# Reading a minibinder interface on a DUF3907 protein

The surface this binder covers is mostly helical, with a short loop at one side, and it mixes acidic, basic and hydrophobic side chains. It belongs to a DUF3907 domain-containing protein from Bacillales, and the sequence shown may be a single domain of that protein.

Target sequence: MANTIVKSQTEEVKKFLGNTVSELEAYLNETTLSGLIKEKDGDRNYYKMVLGNLRKLLVFCEEGLDACSVLLKNEPFPKPAAEKTLYRIYHQCIDEFFSPKNDAWFENSRSAYTGKNSIKFQGGVPESMKGIFDSLESEFQRIREELEYYETDYRTKMIQSK

Starting binder, 87 residues: SALKDAFNRLADRLEKLHPEAAKRLRGQWNRIEEVGDIEQYEGGKHIEFMAKRYIERVPEAKKDPEYQKLVKEFGEQVQKVKDKINN

Co-folded model of the target and the binder:
Amino acid sequence: MANTIVKSQTEEVKKFLGNTVSELEAYLNETTLSGLIKEKDGDRNYYKMVLGNLRKLLVFCEEGLDACSVLLKNEPFPKPAAEKTLYRIYHQCIDEFFSPKNDAWFENSRSAYTGKNSIKFQGGVPESMKGIFDSLESEFQRIREELEYYETDYRTKMIQSK
Amino acid sequence: SALKDAFNRLADRLEKLHPEAAKRLRGQWNRIEEVGDIEQYEGGKHIEFMAKRYIERVPEAKKDPEYQKLVKEFGEQVQKVKDKINN
């Protein structure tokens, strides 16, 4: 119980979320809409949508980070609450990075073959904007694989347990 | 707006305690306004998280009950934005 894979996953996810929050915060602190348009003239409304979704992702990651921190302070480790938290993080953070519900961008199916360029934008975006996605992609993919159970199996287990 | 008024009180207090932190907080507020996200839960929540981090990182804010009260009041206005969307 105390040394479960779920506790190890919670520790790993906390580290991942901390790094992700730091990267997103730095990007959002450095990036303005006017700066993006100056870098590459394009669809101003689309740039706003992407920035808004990156801010949403930041907030979800901060909430997940706080939740992981609380869980890891408890003795004994609260495995059922942690599973519920990892499930939420998978769907609010991981899924939203690759394929946000509002379709601000899409997961590129070809990237599963090449291991790069996972994100397909609706249109042209500045290189600095591509850069934050490129910077985050490998760790998001690694955590997606680590938390594969929470894609569907966790929910199926809860339904079957009645 | 009530959210902007709460933000201004928070930022004004932080400026007395740590001008550089206040400058960063106001800067992020302006970036959120530029993209039109200030009336969104996530825009306000981002500011709330920044303000809370200053309680832990700025000794003067950690010791200042008024700053902490203003952070809580700002968070209440952010929650009202979320409740309005859900109603």

On the target, the site runs from Glu25 through Leu28 and Asn29 to the loop at Thr31 and Thr32, and on to Leu33 and Ser34. A second stretch supplies Lys48, Leu51, Arg55, Lys56, Leu58, Val59, Glu62 and Glu63. The binder meets this surface mainly with its helices 2 and 3.

All the structures here are models, so every effect on binding is a prediction and none is a measurement. Each trial mutates the template, meaning the best design so far, and is judged against it.

## Helix 3 and the region around target Arg55

Q: Trial 1 makes H46N in helix 3. Can asparagine stand in for histidine?

A: Predicted binding is much weaker. The binder's His46 hydrogen-bonds to target Glu25 and Arg55 while lying against Leu28 and Leu58. With Asn46, the model finds no reliable placement for the binder. Asparagine can also donate and accept hydrogen bonds, but it is shorter and has no ring, so it probably cannot satisfy the polar and hydrophobic neighbors together.

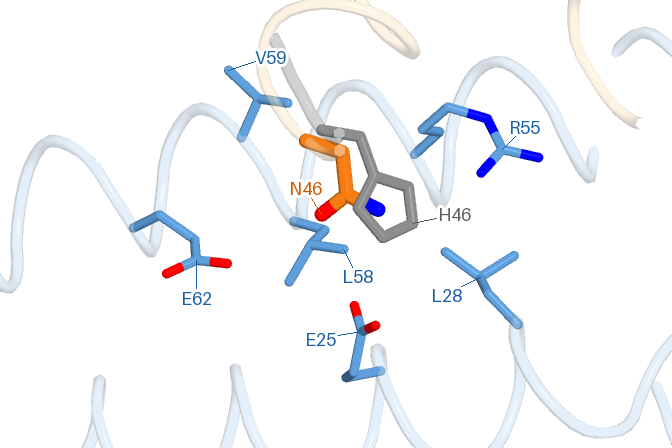
H46N laid onto the template's pose near target Glu25, Leu28, Arg55 and Leu58, with the old side chain gray, the new one orange and target residues blue. The close-ups each come from a single predicted structure, whose polar contacts are dashed; a bond that most other predictions lack is treated as absent in the text.

Q: Trial 2 pairs I32L in helix 2 with E42D in helix 3. What do two conservative mutations do?

A: The pair underperforms in silico. The binder's Leu32 rests against target Arg55, as Ile32 does. The shorter Asp42 keeps target Lys56 but no longer reaches Val59, and the binder's His46 loses its hydrogen bond to target Glu25. That indirect loss may matter, though it cannot be assigned to either mutation.

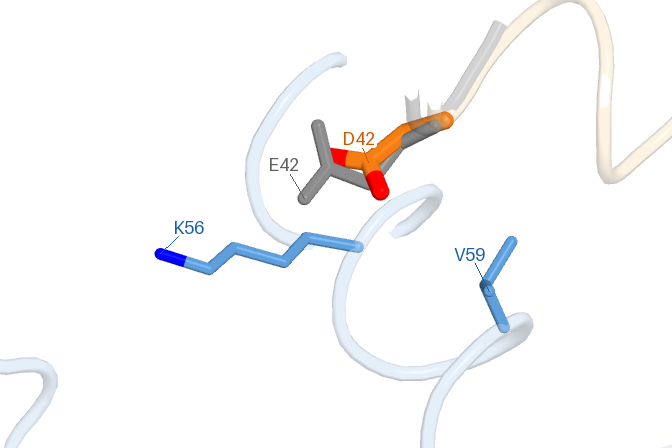
E42D with target Lys56 and Val59.

Q: Trial 3 tries E42P. How does proline fare at this position in helix 3?

A: It is predicted to be advantageous, and Pro42 enters the template. Where the binder's Glu42 touches target Lys56 and Val59, proline touches Arg55 and Lys56. The binder's Arg31 also gives up a hydrogen bond to the backbone of target Leu28. Proline often disrupts helices, but it can fit near their first turn, which may apply here. The modeled glutamate forms no salt bridge with Lys56, so its charge may be contributing little.

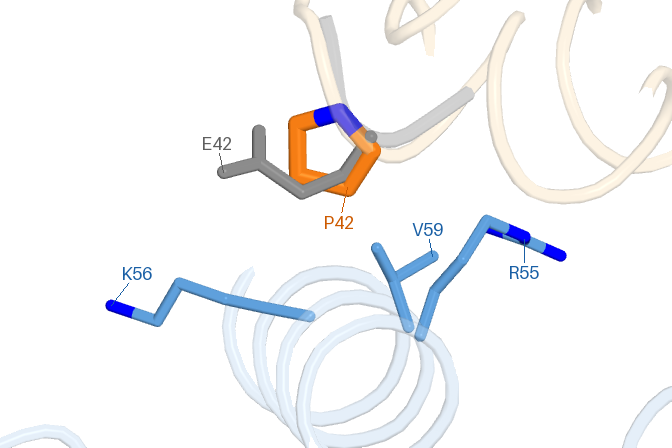
E42P with target Arg55, Lys56 and Val59.

## Helix 2 and the surface near the target's loop

Q: Trial 4 introduces V35R in helix 2. What follows from a long, charged side chain?

A: The predicted effect is strongly negative. The binder's Val35 lies against target Lys48, whereas the Arg35 variant has no dependable docking arrangement. A likely reason is that arginine brings bulk and positive charge next to a lysine, in a spot bordered by the hydrophobic Leu33 and Leu51 of the target.

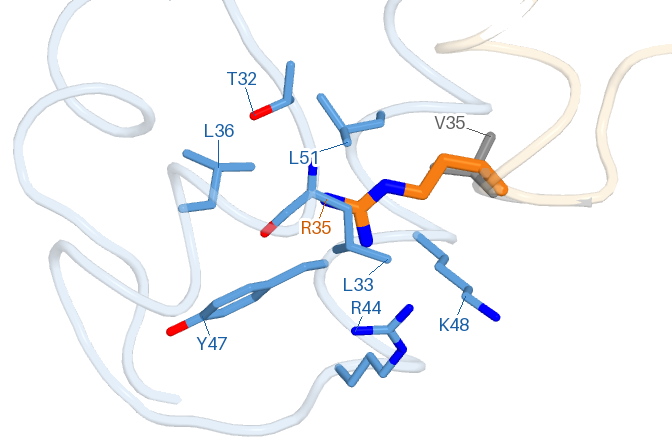
V35R laid onto the template's pose, with target residues including Leu33, Lys48 and Leu51.

Q: Trial 5 combines R31K and V35A, both in helix 2. How does the binder respond to smaller side chains?

A: This variant badly underperforms in silico. The binder's Arg31 hydrogen-bonds to the backbone of target Asn29 and leans on Thr32. Lys31 bonds to the backbone at Leu28, Asn29 and Thr31 but leaves Thr32. Ala35 makes no consistent contact, and the binder's Glu34 loses its hold on target Leu33 and Ser34. The new hydrogen bonds apparently do not make up for a loosened end of helix 2, although the two mutations cannot be separated.

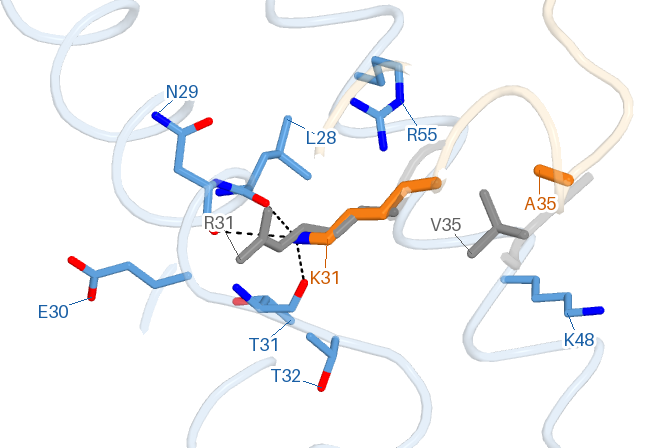
R31K and V35A with target residues including Leu28, Asn29, Thr31, Thr32 and Lys48.

Q: Trial 6 makes R24K and Q28M in helix 2. Does predicted binding change?

A: Yes, it is weaker. Neither arginine nor lysine at binder position 24 engages the target steadily. The binder's Gln28, however, hydrogen-bonds to target Arg55 and the backbone of Leu28, and Met28 replaces these bonds with simple contact against Asn29. Losing the amide is the more plausible cause, but this trial does not isolate it.

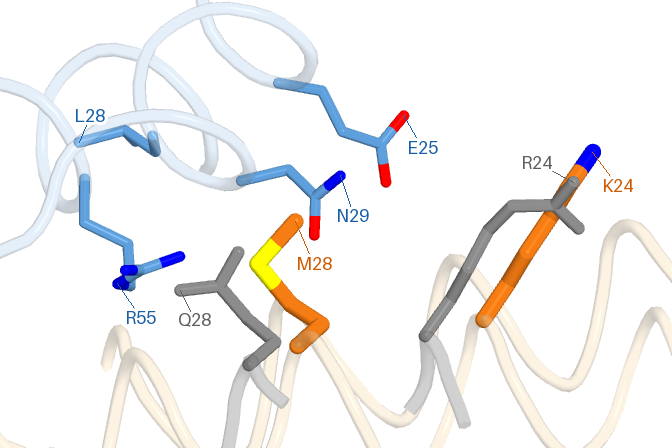
Q28M and R24K with target Glu25, Leu28, Asn29 and Arg55.

Q: Trial 7 makes Q28I on its own. What does a branched hydrocarbon do here?

A: It is predicted to be damaging. The hydrogen bonds of the binder's Gln28 disappear, and the binder adopts a different pose, with Ile28 against target Glu145 and Glu146. Those residues lie outside the original site, so the contact is better read as a sign of displacement than as a useful new interaction.

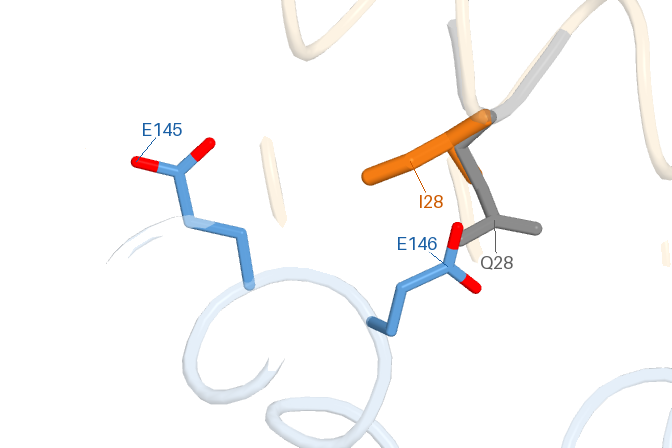
Q28I with target Glu145 and Glu146, the old binder laid onto the new pose.

Q: Trial 8 tries Q28Y. What about a ring that carries a hydroxyl?

A: Predicted binding is far weaker, and the model cannot settle on a bound arrangement. Tyrosine can hydrogen-bond, but its hydroxyl sits at the far end of a rigid ring. Together, the three replacements suggest that binder position 28 needs glutamine's particular reach and polarity to meet target Arg55 and the nearby backbone.

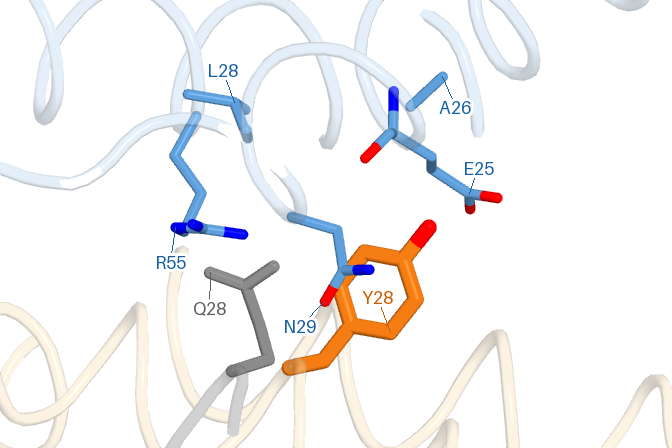
Q28Y with target residues including Leu28, Asn29 and Arg55.

## The center and rims of the interface

Q: Trial 9 returns to helix 3 with H46W. What does a larger ring bring?

A: The mutation is predicted to be severely damaging. The binder's His46 fits among target Glu25, Leu28, Arg55 and Leu58, while Trp46 yields no trustworthy pose. Tryptophan is bulkier and lacks histidine's acceptor nitrogen. Since the smaller asparagine also does poorly, this site appears selective for both size and hydrogen-bonding pattern.

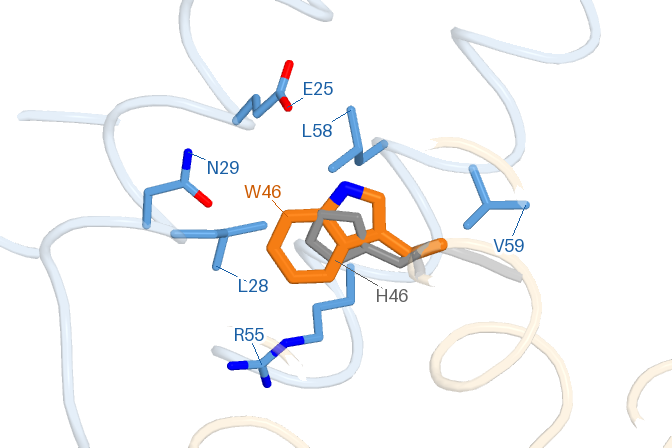
H46W with target residues including Glu25, Leu28, Arg55 and Leu58.

Q: Trial 10 makes E34I in helix 2. How does trading an acid for a hydrophobic residue turn out?

A: The predicted effect is large and negative. In this template, the binder's Glu34 touches target Leu33 and hydrogen-bonds to the backbone of Leu33 and Ser34. With Ile34, the binder's position becomes uncertain. A neighboring leucine might seem to invite isoleucine, but exposed backbone amides need an acceptor, and a hydrocarbon offers none.

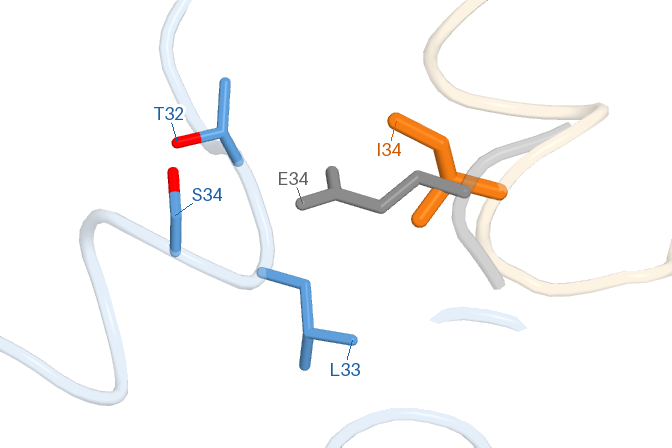
E34I with target Thr32, Leu33 and Ser34.

Q: Trial 11 puts R31M and I32P side by side in helix 2. What is the result?

A: The double mutant underperforms by a wide margin in silico, with no credible pose. Methionine cannot reproduce the hydrogen bond from the binder's Arg31 to the backbone of target Asn29. Proline replaces the binder's Ile32, which supports target Arg55, and may distort the helix, since it lacks a backbone amide hydrogen. Either could be responsible.

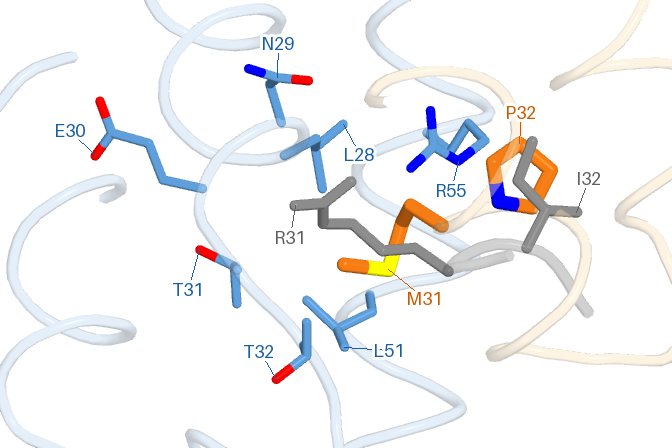
R31M and I32P with target residues including Asn29, Thr32 and Arg55.

Q: Trial 12 makes M50Y in helix 3. What happens when a flexible side chain becomes aromatic?

A: Predicted binding becomes much weaker. The binder's Met50 only grazes target Glu25, yet the Tyr50 variant cannot be placed with confidence. So slight a contact does not explain the loss. The ring might crowd the interface or disturb the binder's own core.

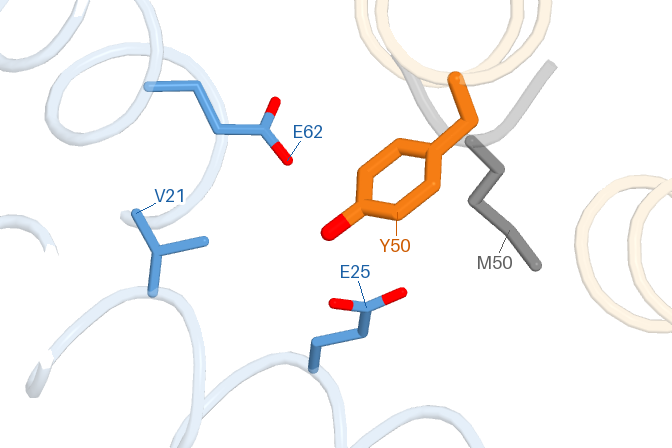
M50Y with target Val21, Glu25 and Glu62.

## Along the target helix from Lys48 to Glu63

Q: Trial 13 combines V35I in helix 2 with P42Q in helix 3. How does this pair compare?

A: It outperforms the template in silico, and both mutations are carried forward. The binder's Ile35 keeps valine's contact with target Lys48 and also reaches Leu33 and Leu51. Gln42 touches target Arg55 and Lys56, just as Pro42 does. Fuller hydrophobic packing at position 35 is an appealing explanation, but glutamine may also suit the helix better, so neither earns the credit alone.

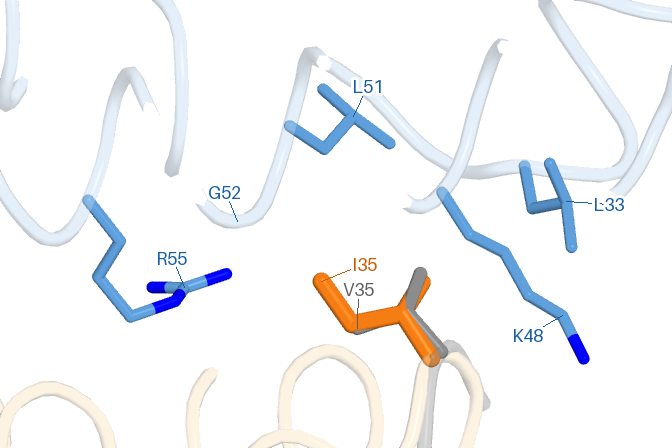
V35I with target residues including Leu33, Lys48 and Leu51.

Q: Trial 14 changes position 42 again, with Q42H. What does histidine do here?

A: Predicted binding is stronger, and His42 joins the template. It retains glutamine's contacts with target Arg55 and Lys56 and adds Val59. The flat ring plausibly covers the hydrocarbon stems of the basic residues along with the valine. Reaching Val59 cannot be the whole story, because the original glutamate reaches it and proline does better without it.

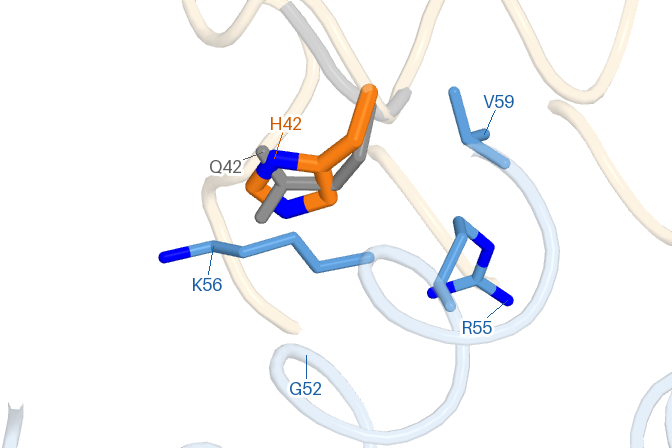
Q42H with target Gly52, Arg55, Lys56 and Val59.

Q: Trial 15 makes K45R and F49V in helix 3. How do they fare together?

A: They are predicted to be highly damaging. The binder's Arg45 touches target Val59, as Lys45 does. Phe49 spans target Glu62 and Glu63, but the smaller Val49 reaches only Glu62, and the binder's His46 loses its hydrogen bond to target Glu25. Removing the ring may leave helix 3 less well seated, though a contribution from arginine cannot be excluded.

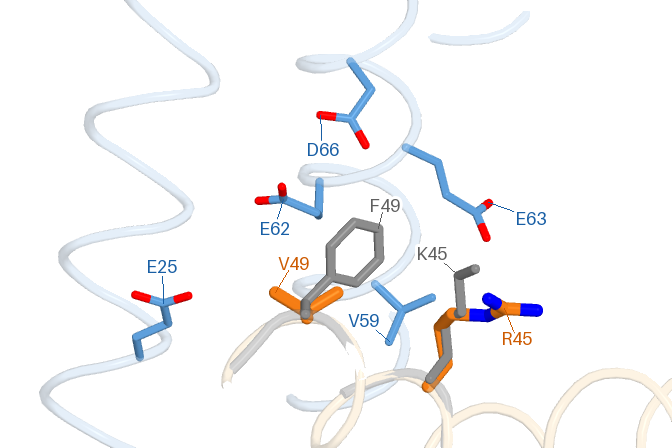
F49V and K45R with target residues including Glu25, Val59, Glu62 and Glu63.

Q: Trial 16 pairs K45R with E34S in helix 2. What comes of this combination?

A: Its predicted effect is sharply negative. The pose shifts, and the binder's Ser34 has no lasting contact where Glu34 rests on target Leu33. Arg45 leaves target Val59 and merely brushes Tyr149 and Tyr154. The binder's Gln28 loses its bonds to target Asn29 and Arg55, and its Arg31 parts from Thr32. K45R appears in this trial and the previous one, but never alone, so its own effect remains unresolved.

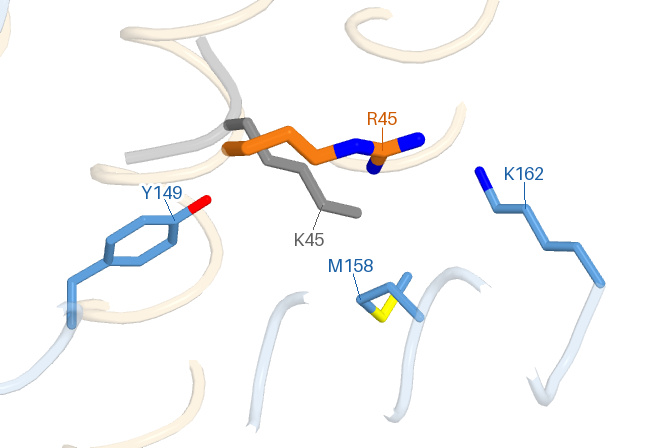
K45R with target Tyr149, Met158 and Lys162, the old binder laid onto the new pose.

## What this target wants from a binder

The best design is the template from trial 14, which differs from the start by V35I and E42H. Its predicted binding is much stronger than the starting binder's, and its interface is modeled with confidence.

Final sequence: SALKDAFNRLADRLEKLHPEAAKRLRGQWNRIEEIGDIEQYHGGKHIEFMAKRYIERVPEAKKDPEYQKLVKEFGEQVQKVKDKINN

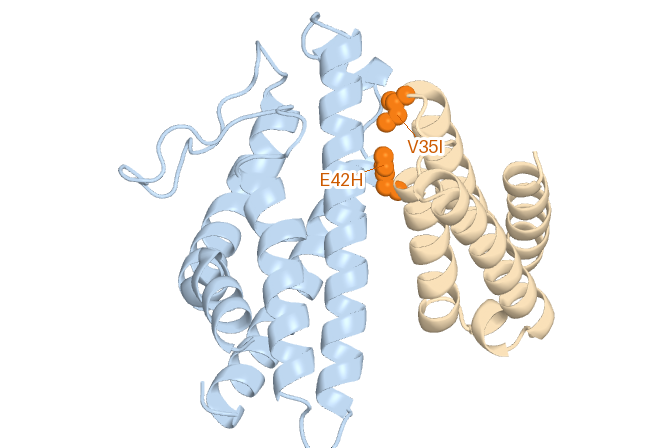
The final complex, with the target pale blue, the binder pale orange and the side chains that differ from the start as orange spheres.

At the center, the predictions favor a binder with His46 bridging target Glu25 and Arg55, and Gln28 bonding to target Arg55, Asn29 and the Leu28 backbone. Around these, they favor a medium-sized hydrophobic residue such as Ile35 against target Lys48 and Leu51, and a compact ring, His42, over target Arg55, Lys56 and Val59.

They also favor keeping the binder's Glu34 beside target Leu33. The case for its Arg31, Ile32, Lys45 and Phe49 is less direct, since these change only in pairs. The binder's Tyr41 hydrogen-bonds to target Glu63, and its Arg53 forms salt bridges with target Glu25 and Glu62, but neither is tested.

The predictions argue against larger rings at binder positions 28, 46 and 50, asparagine at 46, hydrophobic replacements at 28 and 34, and arginine at 35. Overall, they favor preserving the polar contacts while adjusting the packing beside them.